The target, a bacterial DUF192 domain-containing protein: MRAINVTNQYVLVEHGEVANTAWTRLKGLIGHPPLQSGEGLLIQPCRGVHMFGMRFPIDVLYIDKSGQIVRAVEQLAPGRIGPVILNASYVLELPAGTIAQSGTKAGDHIAIQR

The starting design, a 65-residue minibinder: DIEAILEAYDDPEELADELKGREVTEEEAARIFLAFSDFPGRDDDIVVTFSFDDNGRFTVRFEKQ

Co-folded model of the target and the binder:
Amino acid sequence: MRAINVTNQYVLVEHGEVANTAWTRLKGLIGHPPLQSGEGLLIQPCRGVHMFGMRFPIDVLYIDKSGQIVRAVEQLAPGRIGPVILNASYVLELPAGTIAQSGTKAGDHIAIQR
Amino acid sequence: DIEAILEAYDDPEELADELKGREVTEEEAARIFLAFSDFPGRDDDIVVTFSFDDNGRFTVRFEKQ
């Protein structure tokens, strides 16, 4: 899976995983080593992210059904709970720092290449 | 009782009004998270946030987007 910020043409994820079953959506990145550059996790459907059981921070993009980013959360720490956004359709979990590095912000549009 | 509140409300705005400003444990925050994550409908403008404080507790807050 690849994920691109098409507003600024930045490739956010080159080799990403997809979590679209009840188990994979619940597990997320728990037990996973820290995400490296070019990695990411697409969770669909999803409206919220929790960091219970996590051992490293991540960046999170909340995306609506049109592909627009409705919230960008930087450096979501272990043991914290991200927002639950009722009109979000999916989330993209990214290496911590990716949002700042890419210049990505709410209002930008995401394209997913499965 | 958080479970009783979560079962009593079918409307996310009413549930939010009941829960807003509550200080909750990690376990209670997880249950609230799941309830709002599972609400039917995608057109609601509600955002639920969980503020973590220096007591190690979560406070449930709400905003409209």

The site lay mostly on target loops, around R47 to F52 and G79 to N87, with the strand residues V70 and R71 alongside. The binder met it with helix 3, strand 2 and the loop between them, and with parts of helix 2, strand 3 and its C-terminus. All structures and binding outcomes here were computed, and none was measured.

## Trial 1: V47L + F50L + F52V

V47L + F50L + F52V was predicted to be severely damaging compared with the starting design, the current lead at the outset. On binder strand 2, V47 had rested against target I85, F50 against target I81 and F52 against target R80. The variant could not be placed reliably on the target. Losing the aromatic rings may have left the strand underpacked, though no swap could be blamed alone.

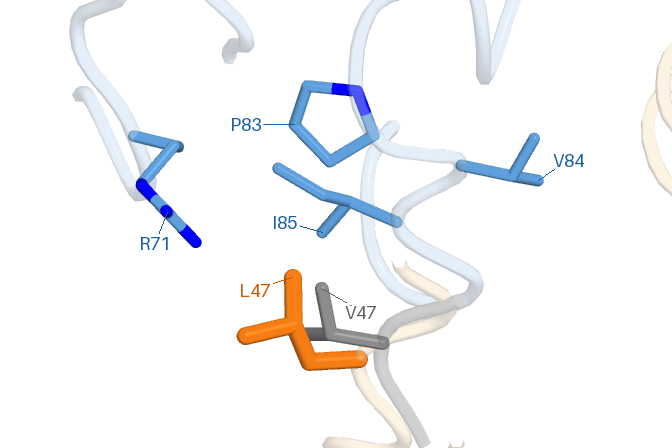
V47L beside target R71, P83, V84 and I85, with the old side chain gray, the new one orange and target residues blue. The close-ups each come from a single predicted structure, whose polar contacts are dashed; some don't hold up in repeat predictions, and the text doesn't count them.

## Trial 2: V47R + V48P

The prediction for V47R + V48P was also highly damaging. Binder V48 had both packed against target V84 and formed a backbone hydrogen bond with it. Proline lacks an amide hydrogen for such pairing, while arginine would bring charge to the hydrophobic target I85. Either might explain why no credible complex emerged.

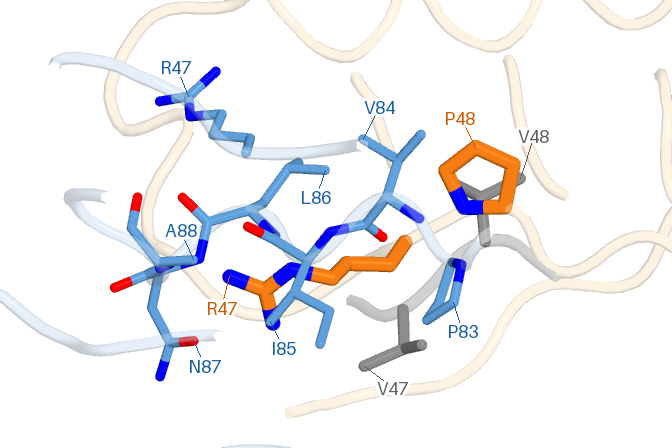
V47R + V48P laid onto the earlier design's pose, near target V84, I85 and L86.

## Trial 3: F36V + V48M

F36V + V48M was predicted to be damaging. Binder F36 had covered target V84 and L86, whereas valine made only a backbone hydrogen bond to target R47. Binder M48 kept the strand pairing and reached target L86. Helix 3 gained contacts elsewhere, but binder D44, F50 and F52 lost their packing, suggesting an unfavorable shift in how the binder sat.

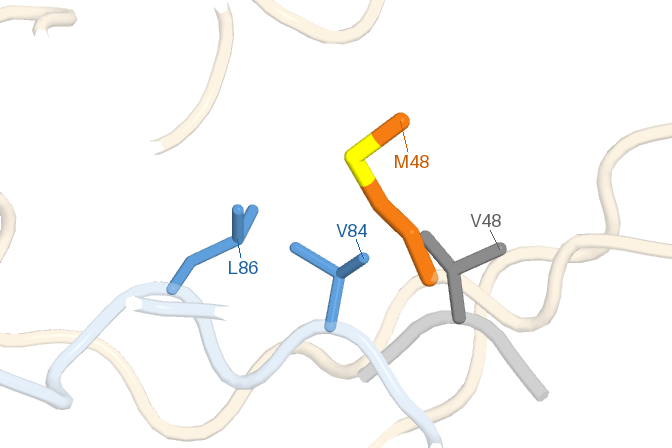
V48M with target V84 and L86.

## Trial 4: A30G + D38E + D44P

Modelling rated A30G + D38E + D44P strongly damaging and gave no dependable pose. Binder A30 and D38 had only grazed the target, while D44 leaned on target L86. Glycine may have loosened helix 3, or proline may have distorted the following loop.

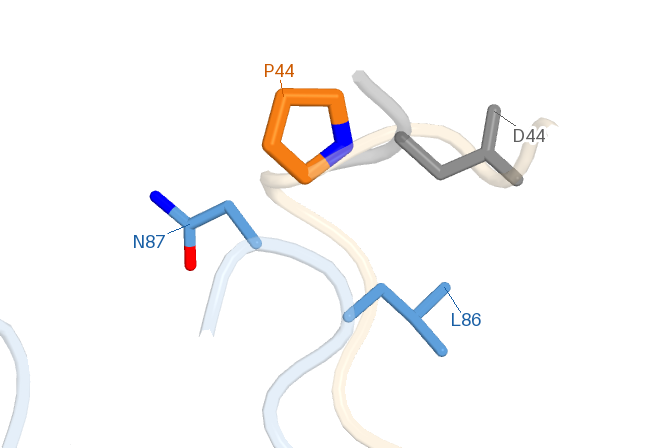
D44P beside target L86 and N87.

## Trial 5: A29Y + F33T + F36D

A29Y + F33T + F36D, all in helix 3, was predicted to be very damaging. Binder F33 had nestled among target G48, V49, H50, I81 and V84, with F36 extending the hydrophobic face and A29 at its margin. No convincing arrangement remained. Small polar groups were probably poor substitutes for the rings, and the tyrosine may have added crowding.

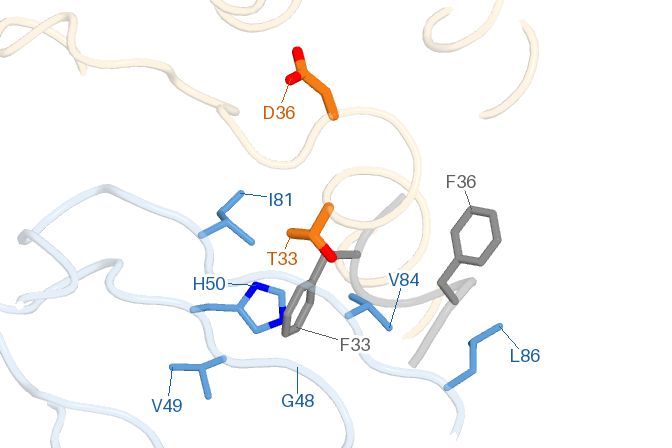
F33T + F36D among target G48, V49, H50, I81, V84 and L86.

## Trial 6: D38T + G41W

D38T + G41W came out as severely damaging in the prediction. Binder D38 had merely brushed target R47, but the backbone of G41 had hydrogen-bonded to it. The variant's placement was uncertain, perhaps because the loop could not accommodate tryptophan in place of a small, flexible glycine.

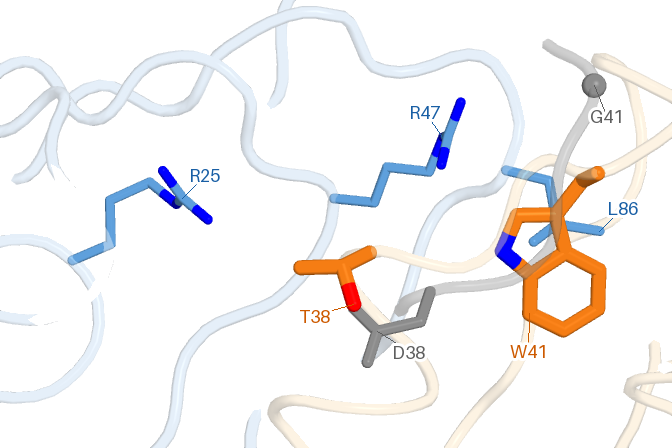
D38T + G41W near target R25, R47 and L86.

## Trial 7: F36N + D43P

For F36N + D43P, the computed effect was again highly damaging, with no trustworthy pose. Asparagine removed the ring that had covered target V84 and L86, and proline constrained a loop position that had scarcely reached target K65. Every variant lacking binder F36 fared poorly, although each carried other swaps.

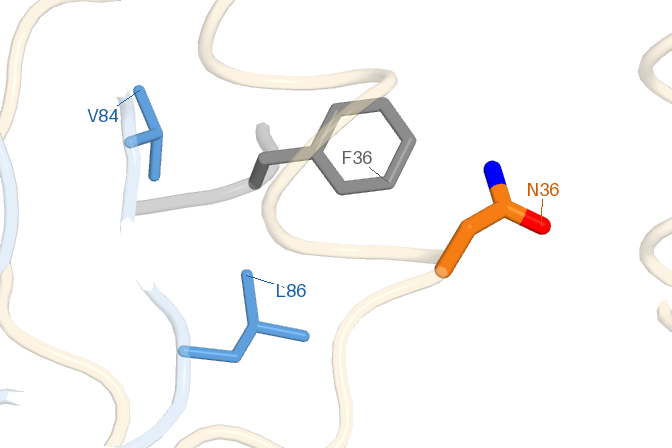
F36N laid onto the earlier design's pose, beside target V84 and L86.

## Trial 8: R42N + I46Q

R42N + I46Q was predicted to be strongly damaging. Binder R42 had sat near the like-charged target R47 but also hydrogen-bonded to the backbone of target A88, and asparagine did neither. Binder Q46 kept the backbone pairing with target L86 and packed against it. Elsewhere, binder D44 and F58 lost packing, and E63 lost its salt bridge to target R71, so the cost may have been spread across the interface.

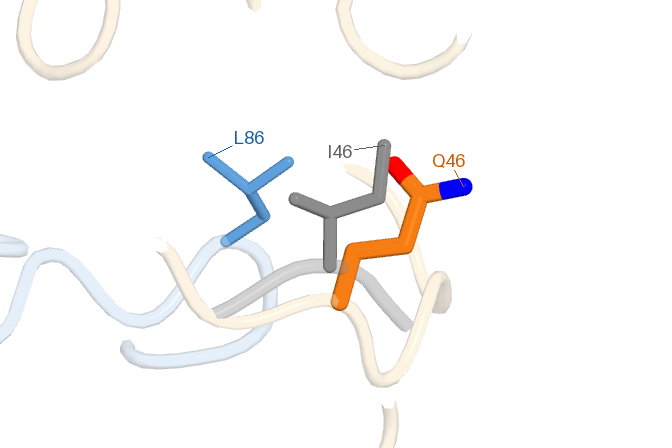
I46Q against target L86.

## Trial 9: F33G + D44N

The model found F33G + D44N very damaging and could not settle on a complex. Glycine deleted the ring that had bridged target G48 to H50 with target I81 and V84. That seemed a likelier cause than the conservative D44N beside target L86, but the swaps were not separated.

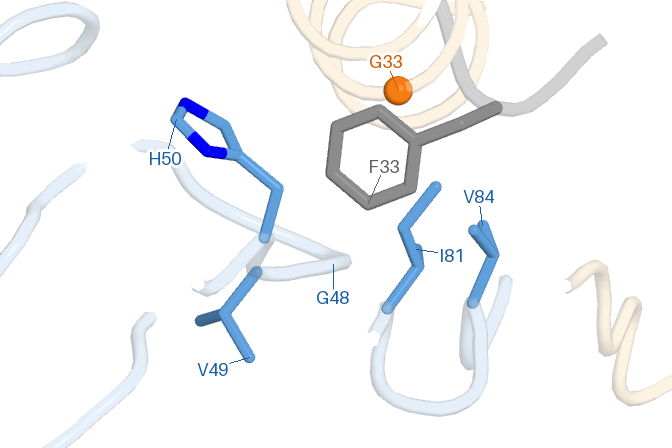
F33G with target G48, V49, H50, I81 and V84.

## Trial 10: F39Y + G41R + Q65F

F39Y + G41R + Q65F was predicted to be damaging, so the starting design remained the current lead. Binder Y39 preserved its backbone hydrogen bond to target R47, whereas R41 lost the one glycine had made and put positive charge near that arginine. At the binder's C-terminus, phenylalanine could not replace glutamine's hydrogen bond to the backbone of target V70.

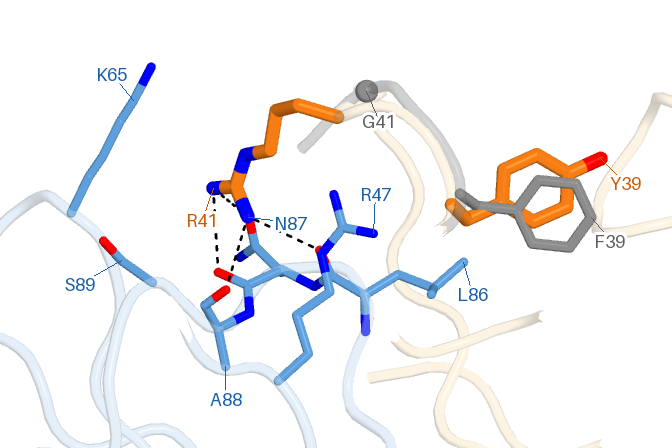
F39Y + G41R near target R47, K65 and L86 to S89.

## Trial 11: A30L

A30L was predicted to be advantageous and became the current lead. From helix 3, alanine had hardly reached target F52, while leucine packed against both target H50 and F52. As a lone swap it earned the credit, probably by filling space beside those rings with a hydrophobic side chain well suited to a helix.

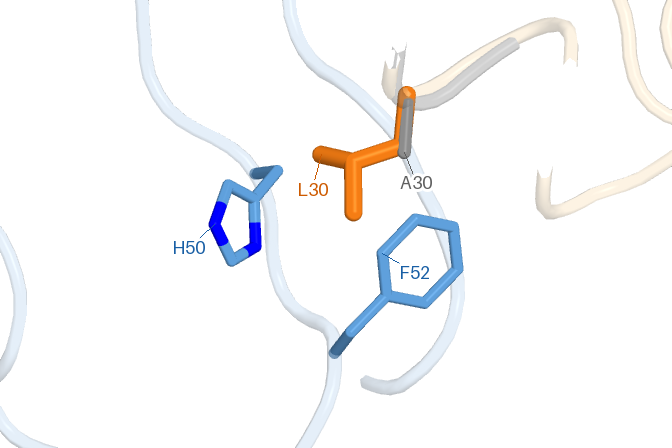
A30L beside target H50 and F52.

## Trial 12: D44T + F52M

Added to A30L, D44T + F52M was computed to be advantageous, and both swaps were kept. Binder T44 retained the backbone hydrogen bond that D44 had made to target N87 in the current lead, but stopped packing against target L86. Binder M52 lay against target R80, as phenylalanine had. Binder R42 gained a backbone bond to target R47 as S37 lost one. These exchanges did not clearly explain the gain.

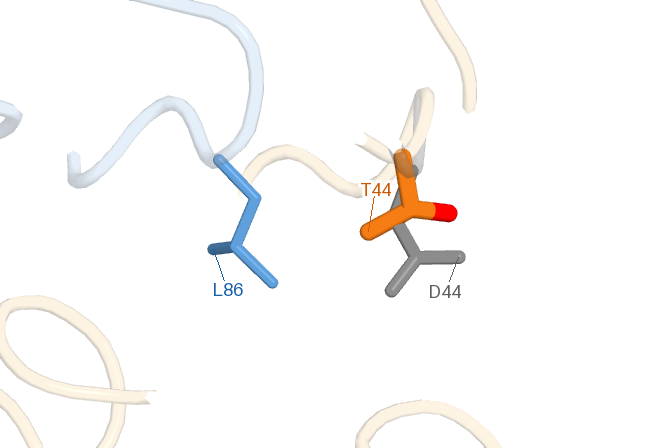
D44T near target L86.

## Trial 13: F33Y + S37Q + V48F

F33Y + S37Q + V48F was predicted to be severely damaging. Binder Y33 kept the ring's contacts and added a hydrogen bond to the backbone of target G48, while Q37 bonded to the backbone of target R47 and G48. Binder F48 still paired with target V84 but no longer packed against it. That loss, or the cost of burying polar groups, may have outweighed the new bonds.

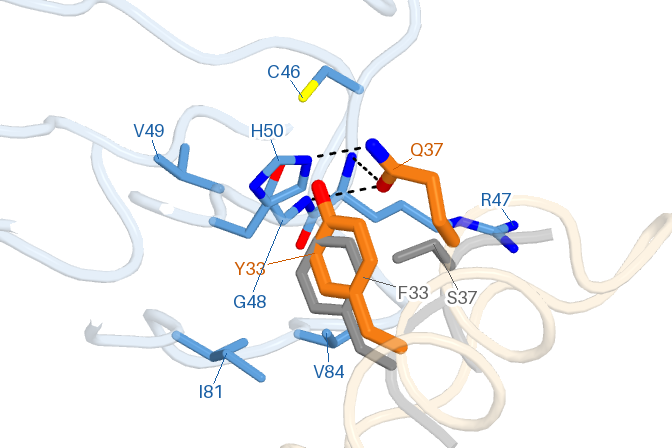
F33Y + S37Q among target C46 to H50, I81 and V84.

## Trial 14: S37F + V47D

S37F + V47D was likewise highly damaging in the model. Binder F37 reached target C46 and G48, and D47 formed a salt bridge with target R71 while still lying against target I85. However, binder P12 lost its packing against target L86, and T44 and Q65 lost their hydrogen bonds. Bulk at 37 may have displaced the binder, and a carboxylate probably suited the isoleucine less well than valine did.

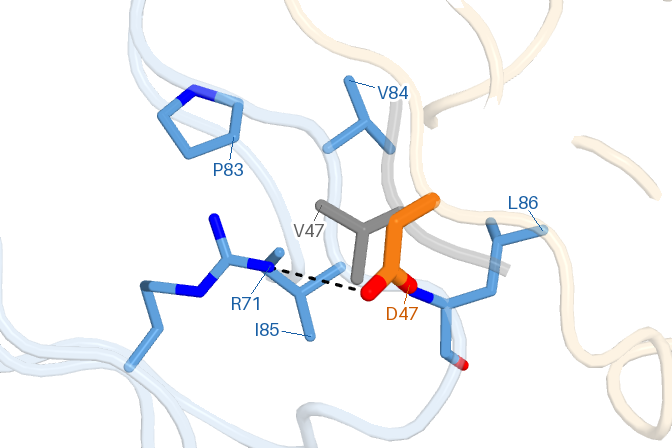
V47D with target R71 and P83 to L86.

## Trial 15: Q65N

Q65N was predicted to be tolerated, with essentially no change, and was not adopted here. The binder's last residue traded a hydrogen bond to the backbone of target V70 for bonds to target R71 and N87, apparently an even exchange.

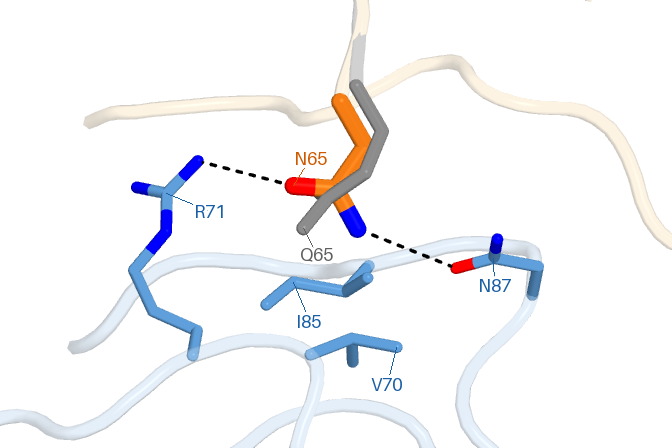
Q65N near target V70, R71, I85 and N87.

## Trial 16: D43H

D43H was also tolerated in the prediction, leaving the current lead in place. Binder D43 had by then formed salt bridges with target R47 and K65 and rested against target N87, whereas histidine only skimmed target L86. Backbone bonds from binder R42 and T44 disappeared too. The contacts did not explain why this cost so little.

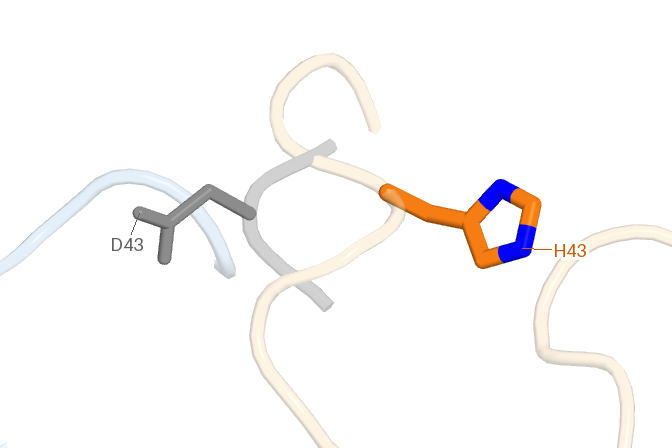
D43H with the old binder laid onto the new pose and no target residue close enough to be drawn.

## Trial 17: R42A + M52R

R42A + M52R was predicted to be advantageous and was carried forward. Binder A42 kept the backbone hydrogen bond to target R47, which needed no long side chain. Binder R52 still packed against target R80 and added a backbone bond to it, despite their like charges. The gain may have come from that bond, from less positive charge in the binder loop, or from both.

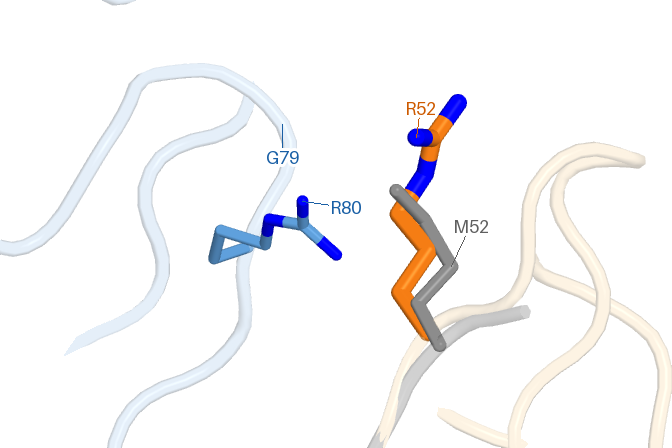
M52R beside target G79 and R80.

## Trial 18: F39W + I46L + Q65N

The prediction for F39W + I46L + Q65N was advantageous, making this the current lead. Binder W39 and L46 preserved their predecessors' contacts with target R47 and L86, respectively, and N65 hydrogen-bonded to target R71 and the backbone of target V70. Binder S37 gained a backbone bond to target R47 and packing against target V84, while F36 came away from target L86. Since Q65N alone had been neutral, the benefit probably involved the other swaps or the changed background.

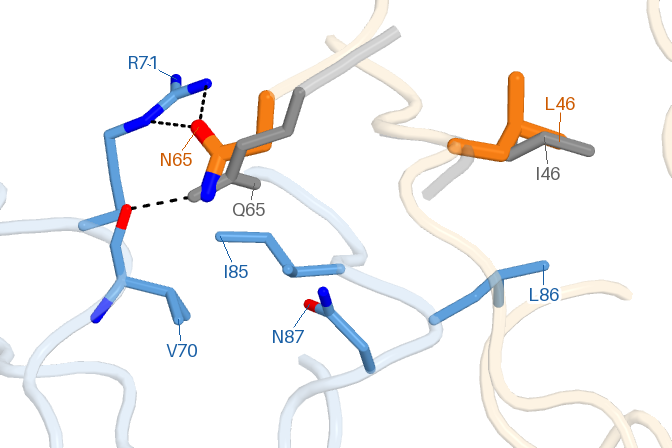
I46L + Q65N with target V70, R71, I85, L86 and N87.

## Trial 19: R61S

R61S was predicted to be tolerated but brought no gain and was not kept. Neither side chain at this position on binder strand 3 made lasting contact with the target, which fitted the neutral result.

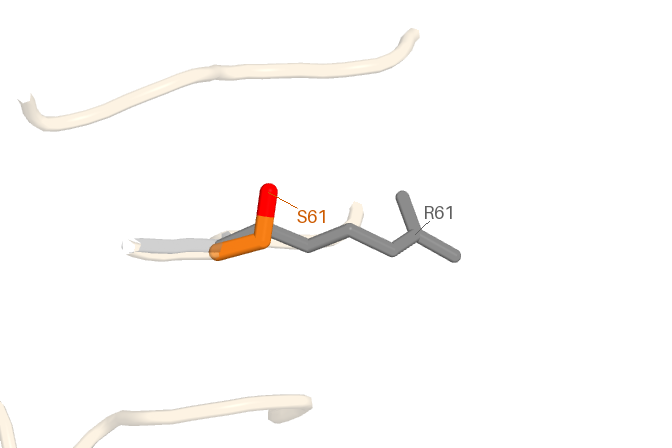
R61S, with no target residue near enough to be drawn.

## The final design

The best design came from trial 18. It differed from the start by A30L + F39W + R42A + D44T + I46L + F52R + Q65N and was predicted to be far better, with a confidently modelled interface.

Its sequence: DIEAILEAYDDPEELADELKGREVTEEEALRIFLAFSDWPGADTDLVVTFSRDDNGRFTVRFEKN

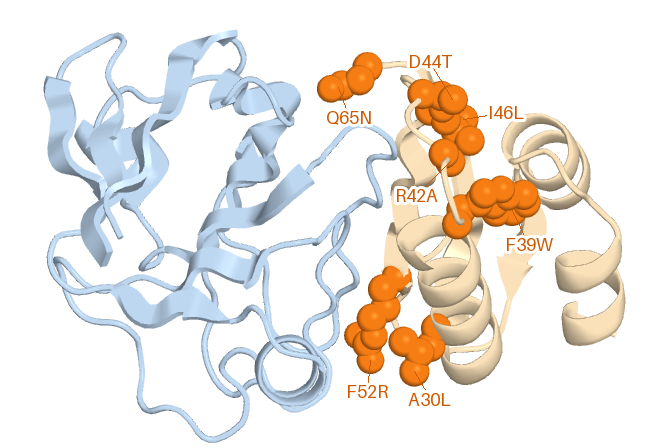
The whole final complex, with the target pale blue, the binder pale orange and side chains that differ from the start as orange spheres.

The predictions favored a hydrophobic face on binder helix 3: leucine at 30 against target H50 and F52, phenylalanine at 33 between the target loops, and phenylalanine at 36 over target V84. Of these, only the leucine was tested alone. On strand 2, they favored aliphatic residues at 46 and 48 with backbones paired to target L86 and V84, valine at 47 against target I85, and phenylalanine at 50 against target I81. Binder position 52 accepted a long, flexible methionine or arginine along target R80.

The binder loop held target R47 and N87 largely through its backbone, and did best with tryptophan at 39, glycine at 41, alanine at 42 and threonine at 44. Binder positions 43 and 61 tolerated the swaps tried, and either amide served at 65. The predictions disfavored combinations that shrank the central phenylalanines, put polar residues or proline at 46 to 48, placed proline in the loop, or added bulk at 37, 41 or 48, even when new hydrogen bonds or a salt bridge appeared.